Scientist: The target is subunit IIB of a PTS sugar transporter from Eubacteriales. The site spans several helical stretches and a glycine-rich loop, and the binder is a helical miniprotein of 90 residues.

Target sequence: MSFDPGKRYKFLCCCGAGLGSSQMLASKLRMVCSKRGIQAKVDVASAGEGVGAAPRYDATFCNKNFVKVLAKAEAKGTKIYGLDNVINADEINQNLDLFFGEG

Starting binder: DFFSYEEKKEAAKLLVEIFSKDKKQMADFFYAQKRSFYSEKNPSRDKLEIILANLEAAEDTFKKNSKDPEFFRLLLETRQLIKKVKKKLN

Here is the predicted structure of the unmutated complex.
Amino acid sequence: MSFDPGKRYKFLCCCGAGLGSSQMLASKLRMVCSKRGIQAKVDVASAGEGVGAAPRYDATFCNKNFVKVLAKAEAKGTKIYGLDNVINADEINQNLDLFFGEG
Amino acid sequence: DFFSYEEKKEAAKLLVEIFSKDKKQMADFFYAQKRSFYSEKNPSRDKLEIILANLEAAEDTFKKNSKDPEFFRLLLETRQLIKKVKKKLN
């Protein structure tokens, strides 16, 4: 998807049984988006909620352990990005490059 | 609806396989479903089906380990919540 500076993107962060790691990932994703000038609504969910919610988002970011669980959502219109370290800004930037550079 | 109920059940089983290794993760998984159920007054049928599939997978794990007092308590809570979810689905 090519980057459109006028578009407000919809991103989901979902990993873990609860919300803790999803919120940490979302905090980092928001910071990276702000630094890059990406307008984004960043939502959080547990992994269980994320299975049903992901198709409503342009992209879904999660711990790499949940990529297989979420894989079917790509056929429904979201792109799934797994991270090894959910607070690693470099991994987040790399996945955003893939999201925008693949279009 | 993006997924069939059977696909929702399959995803729930995969999640429980990840979380069942850790008692705290299983408890967190259950309470995330409870929070989701009460997060709005009239959840969509799709959302209720996701919650139900997750709760039924969690129930199986709590039942198999019900000698642990915490899992026995979570089993009872899970069964009560399943009844409420099914009532809203009907």

Colleague: All structures and binding changes here are computed, with none confirmed by measurement. Each mutant is made from the best design so far and compared with it.

Scientist: Binder L14, in the first helix, rests against target V69. What effect does L14M have on affinity?

Colleague: Predicted affinity increases, so L14M is carried forward. Methionine keeps V69 and also reaches target K68, probably because its longer, flexible chain covers more surface. Elsewhere, binder R35 loses its salt bridge to target E49.

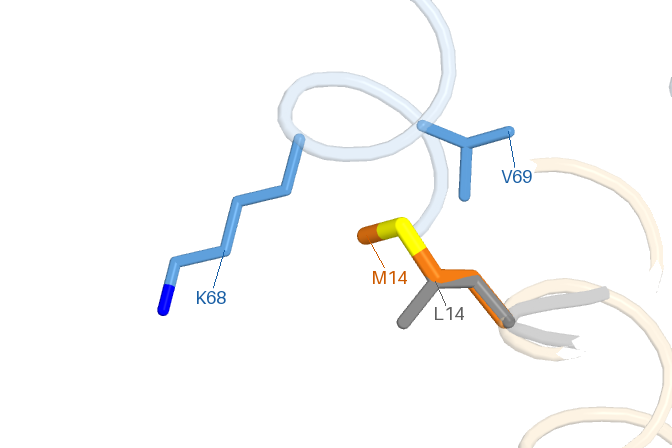
L14M beside target K68 and V69, with the old side chain gray, the new one orange and target residues blue. These views use one predicted model apiece and draw its polar contacts as dashes; only those that persist from model to model count as bonds in the text.

Scientist: Binder I18 lies against target F66, while binder F29 grazes target A17 and G48. Does I18F/F29M do anything to binding?

Colleague: Yes, it weakens predicted binding. F18 adds target N65, and M29 brushes only A17. The new ring may be too bulky beside F66, but either edit could be responsible.

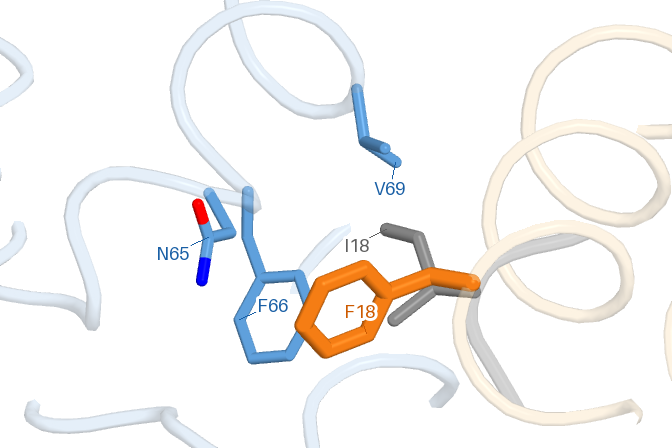
I18F with target N65, F66 and V69.

Scientist: Binder F2 contacts target P55 and R56 and makes a backbone hydrogen bond to K76. Binder A11 meets target V51. Does F2G/A11T bring stronger binding?

Colleague: No, modelled binding weakens. G2 only skims K76, while T11 keeps V51. Binder F3 shifts from P55 to V51, and binder I50 loses target G52. Glycine may loosen the loop, or branched threonine may crowd the interface; this mutant cannot separate them.

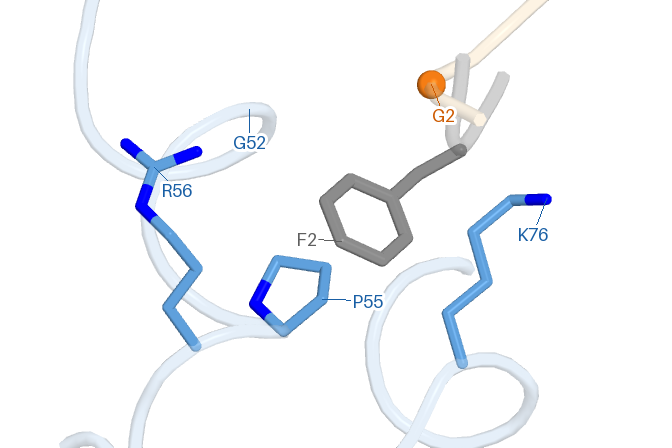
F2G with target G52, P55, R56 and K76.

Scientist: Binder Q25, in the second helix, just reaches target A17. Does Q25E improve binding, or is it a liability?

Colleague: Neither; it is predicted to be neutral and is not kept. Glutamate has the same faint contact, and its similar size probably leaves the fit undisturbed.

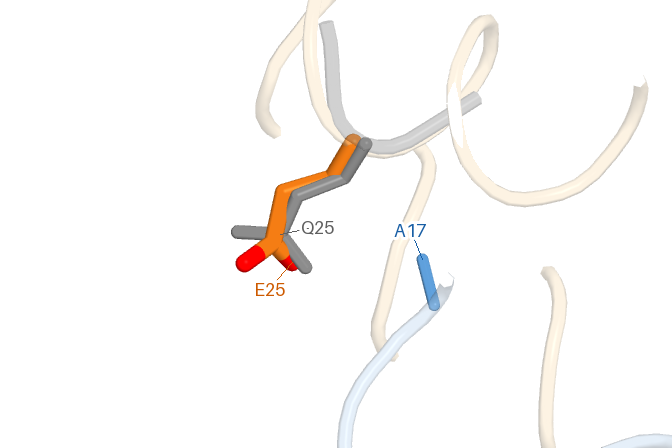
Q25E with target A17.

Scientist: Binder T61, in the third helix, has no lasting contact with the target. Does T61F raise, lower or preserve binding?

Colleague: It preserves predicted binding, presumably because the ring finds no target partner either. Binder S36 gains a hydrogen bond to target E49, and binder D46 a salt bridge to target R56, without evident benefit.

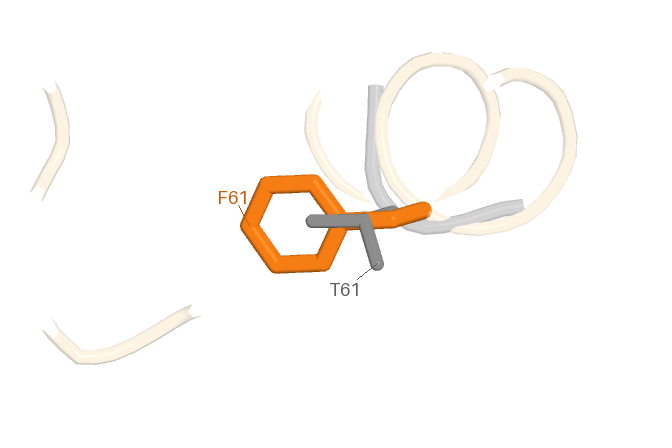
T61F, with no target residue near enough to draw.

Scientist: Binder S36, in the second helix, sits against target E49. How does S36I compare with the best design so far?

Colleague: Its computed affinity falls short. Isoleucine still meets E49, and binder R35 regains its salt bridge there. A greasy side chain probably suits this carboxylate less than a small hydroxyl able to hydrogen bond.

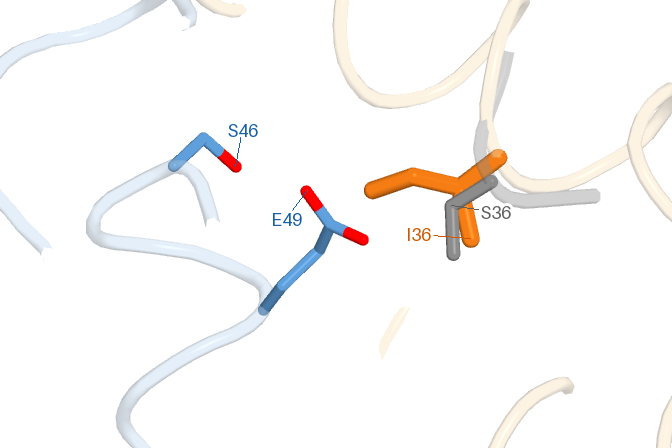
S36I with target S46 and E49.

Scientist: Binder E10, in the first helix, forms a salt bridge with target K72. Evaluate the effect of E10D.

Colleague: No discernible effect on affinity is predicted. The shorter aspartate loses the bridge and hardly reaches K72, suggesting that this pairing contributes little. E10 stays.

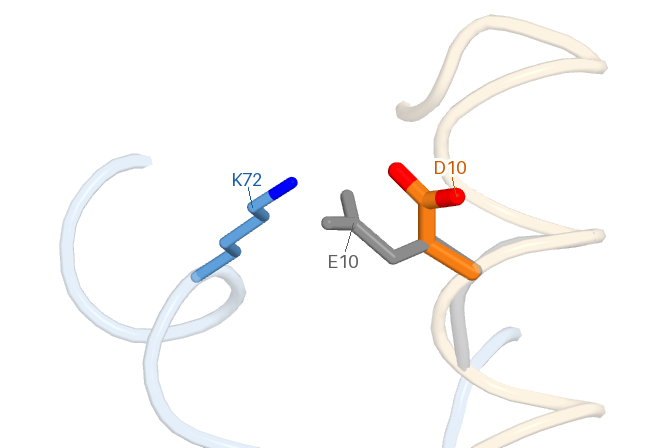
E10D with target K72.

Scientist: Back to binder F2, in the opening loop against target P55 and R56, with its backbone bond to K76. Does F2M do anything to binding?

Colleague: Not really, the prediction is neutral. Methionine retains only a light touch on K76, while binder R35 again pairs with target E49. The ring's contacts seem dispensable, so their loss alone probably does not explain F2G/A11T.

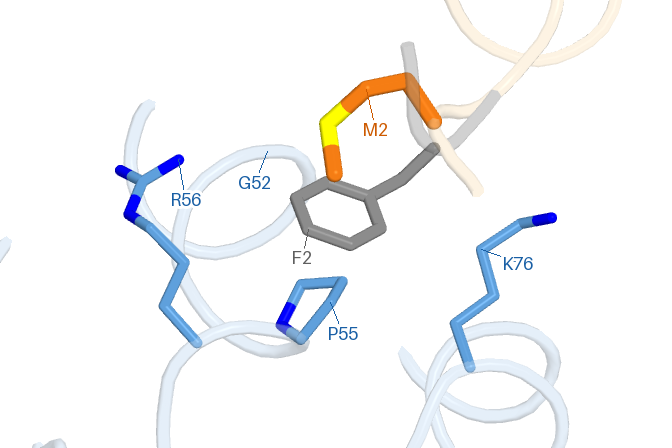
F2M with target G52, P55, R56 and K76.

Scientist: Binder M14 covers target K68 and V69, and binder F19 nestles against target G16, A17 and F66. Does M14L/F19M bring stronger binding?

Colleague: No, predicted binding weakens greatly. L14 gives up K68, and M19 holds only A17. Undoing the earlier gain probably costs something, as may removing the ring that links the target's loop to F66, but their shares are unknown.

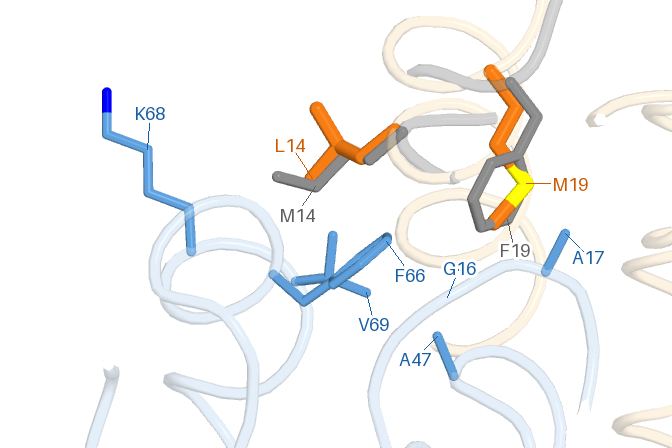
F19M and M14L with target G16, A17, A47, F66, K68 and V69.

Scientist: Binder I18 touches target F66, and binder A32 lightly meets target A17 and S46. Is I18L/A32P an improvement or a liability?

Colleague: A liability, by prediction. L18 keeps F66 and P32 settles against S46, but binder S36 loses target E49. Proline lacks a backbone amide hydrogen and may distort the second helix, though leucine's different shape could also matter.

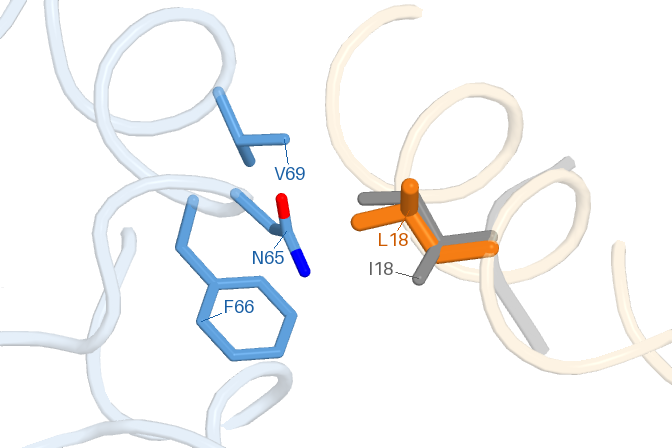
I18L with target N65, F66 and V69.

Scientist: Binder D46, in the third helix, brushes target G52 and R56. Indicate whether D46E raises, lowers or preserves binding.

Colleague: It is expected to preserve it. Glutamate keeps the charge and only grazes R56, so the extra length apparently buys nothing. D46 stays.

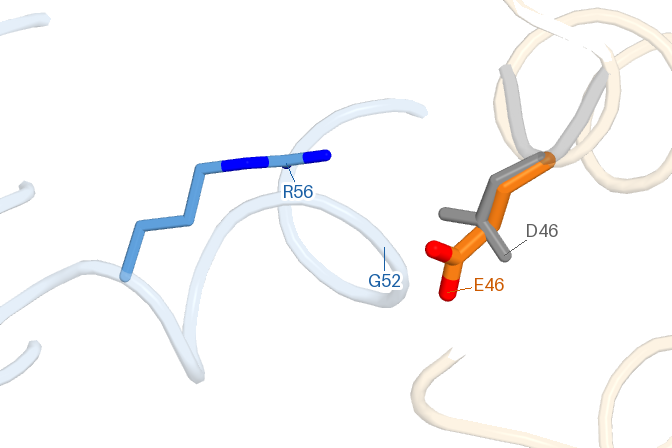
D46E with target G52 and R56.

Scientist: Binder F19, in the first helix, spans target G16, A17 and F66. I would like to know how F19N compares with the best design so far.

Colleague: It falls far short in predicted affinity. Asparagine makes only glancing contact with A17 and F66. A small polar amide seems a poor substitute for a broad ring on this nonpolar patch.

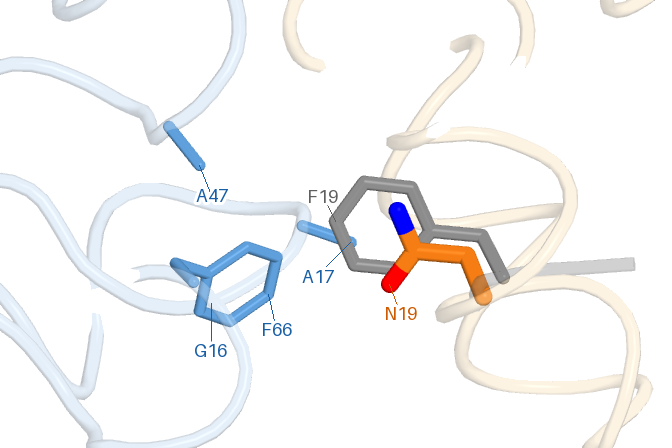
F19N with target G16, A17, A47 and F66.

Scientist: Binder Q25 has just that faint contact with target A17. Evaluate the effect of Q25F.

Colleague: Computed affinity drops sharply. F25 presses against A17, while binder F19 loses target G16 and A17, and binder I18 loses target F66. The new ring appears to displace contacts worth more than its own.

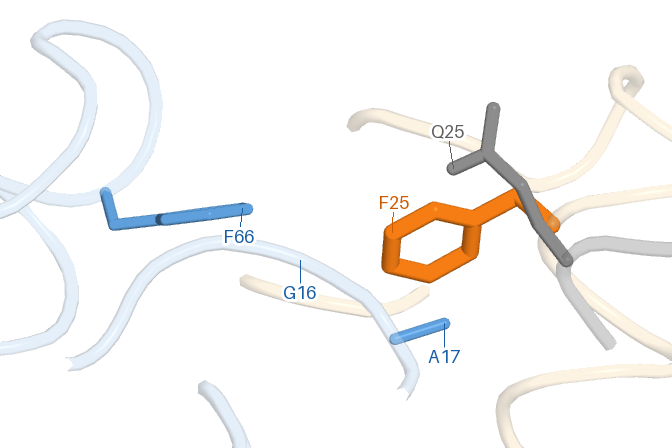
Q25F with target G16, A17 and F66.

Scientist: Binder N54, in the third helix, hydrogen bonds to the backbone of target G48. Does N54M change binding at all?

Colleague: Not really, it is modelled as neutral, and N54 stays. Methionine lies against target G48 and V51, so nonpolar contact may make up for the lost hydrogen bond.

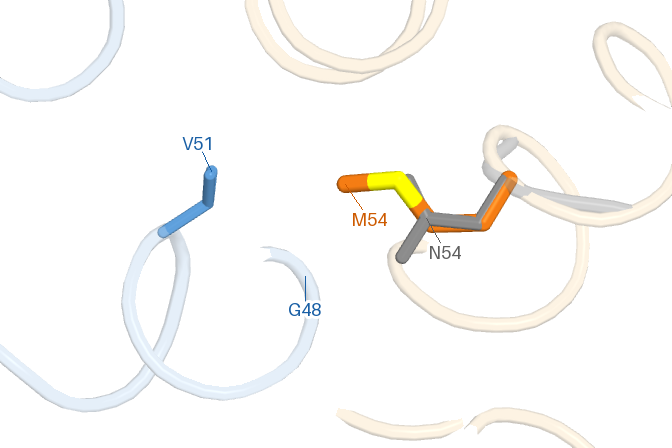
N54M with target G48 and V51.

Scientist: Binder A11, in the first helix, sits against target V51. Does A11N bind more strongly than the best design so far?

Colleague: No, predicted binding weakens. Yet asparagine keeps V51 and hydrogen bonds to target K72, and binder E7 gains a salt bridge to target K76. The contacts do not explain the loss; perhaps a larger polar group is costly to bury here.

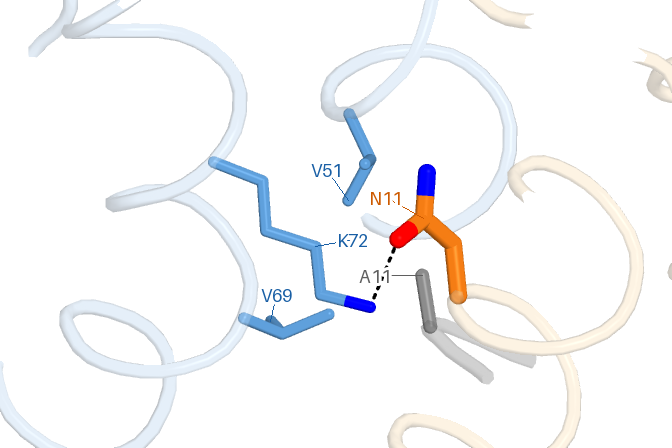
A11N with target V51, V69 and K72.

Scientist: Consider binder F19 again, on target G16, A17 and F66. Does F19V improve binding, or is it a liability?

Colleague: It is a predicted liability. Valine holds A17 and F66 but loses G16. The cost is smaller than with asparagine, suggesting that nonpolar character does part of the job and the ring's size does the rest.

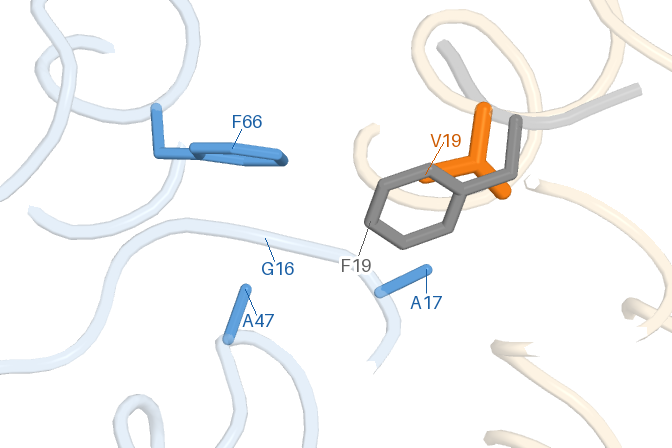
F19V with target G16, A17, A47 and F66.

Scientist: Binder Q33, in the second helix, skims target G48, and binder I50, in the third, rests on target G52. Does Q33E/I50T raise, lower or preserve binding?

Colleague: It raises predicted binding, and both edits are carried forward. E33 lightly touches target S46, G48 and E49, as T50 does G48, V51 and G52. Binder L15 gains target V51, and the S36 hydrogen bond to target E49 and D46 salt bridge to target R56 appear.

The helices may seat better, although those polar links also appeared with the neutral T61F. Neither edit can take the credit alone.

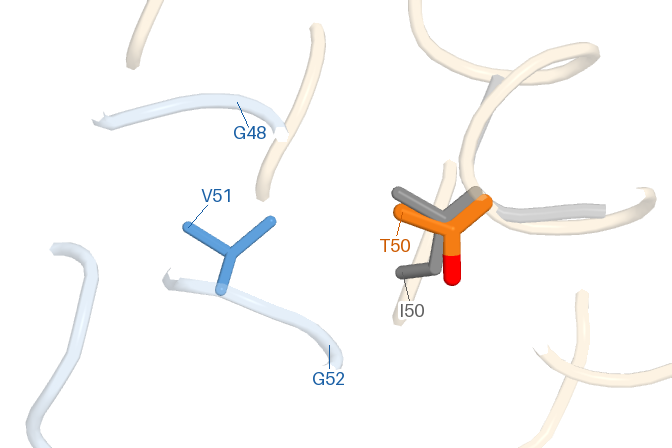
I50T with target G48, V51 and G52.

Scientist: Binder F3, in the opening loop, contacts target P55, K72, A73 and K76. How does F3V compare with the best design so far?

Colleague: It does better in predicted affinity and is kept. Valine retains only K72 and A73, and binder E7 now leans on K72. Binder F2 loses P55 and its bond to K76, and binder L15 loses target V51. A smaller residue may let the loop settle more comfortably, but the contacts give no clear explanation.

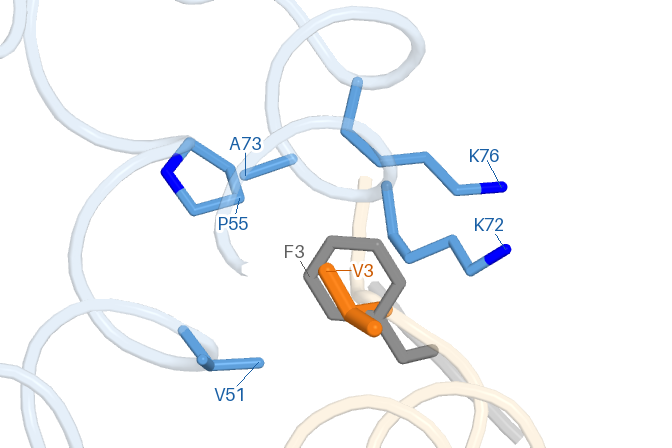
F3V with target V51, P55, K72, A73 and K76.

Scientist: Binder I18 meets target F66, and binder N54 bonds to the backbone of target G48. Does I18V/N54D bring stronger binding?

Colleague: No, modelled binding is much weaker. V18 still touches F66, and D54 lies against G48 without the hydrogen bond. Since N54M tolerated losing that bond, likelier causes are a negative charge near target E49, thinner coverage of F66, or both.

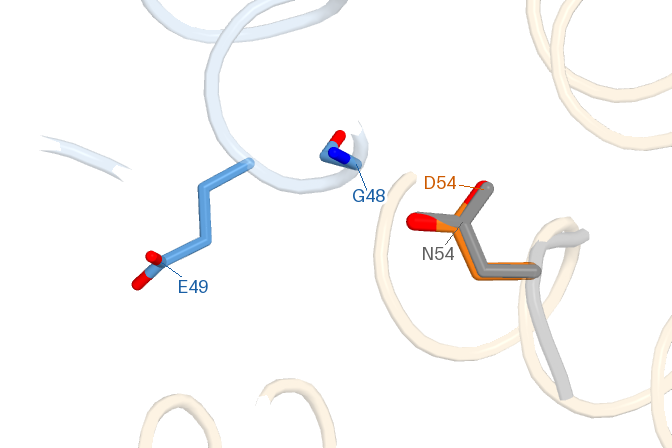
N54D with target G48 and E49.

Scientist: Which design is best overall?

Colleague: The one carrying F3V/L14M/Q33E/I50T. It is predicted to bind far better than the starting design, and its interface is modelled with confidence.

Its sequence: DFVSYEEKKEAAKMLVEIFSKDKKQMADFFYAEKRSFYSEKNPSRDKLETILANLEAAEDTFKKNSKDPEFFRLLLETRQLIKKVKKKLN

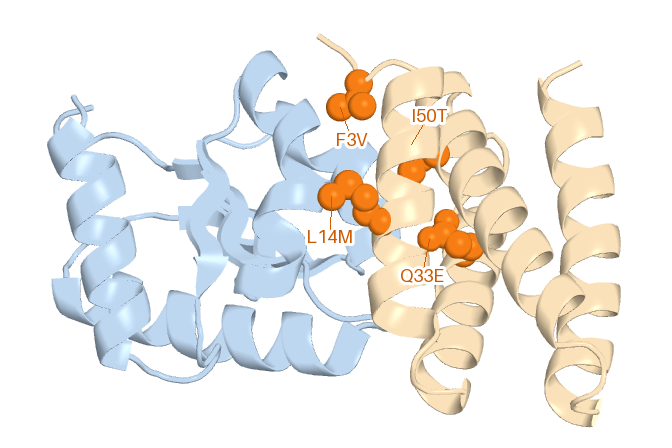
The final complex, with the target pale blue, the binder pale orange and side chains that differ from the start as orange spheres.

Scientist: What does this target want from a binder?

Colleague: The predictions favor a nonpolar face on the binder's first helix. The clearest need is an aromatic ring at position 19, spanning target G16, A17 and F66. Beside it, binder L15 covers target A47, F66 and V69, and binder M14 reaches target K68 and V69. Alanine is preferred to asparagine at binder position 11, against target V51. Isoleucine is the safest choice at 18, though its replacements were all paired with other edits.

Around that face, they favor valine over phenylalanine at binder position 3, a small polar S36 facing target E49, and E33 together with T50. Binder position 54 accepts either a hydrogen-bonding amide or methionine near target G48. The binder's F2 ring and E10 salt bridge appear replaceable.

They argue against shrinking binder F19 or making it polar, placing a bulky ring at 25, or putting a greasy residue at 36. Proline at 32 and aspartate at 54 are suspect, though neither was isolated. Above all, they favor keeping the binder's fit across the target's glycine-rich loop and F66 over adding contacts that disturb it.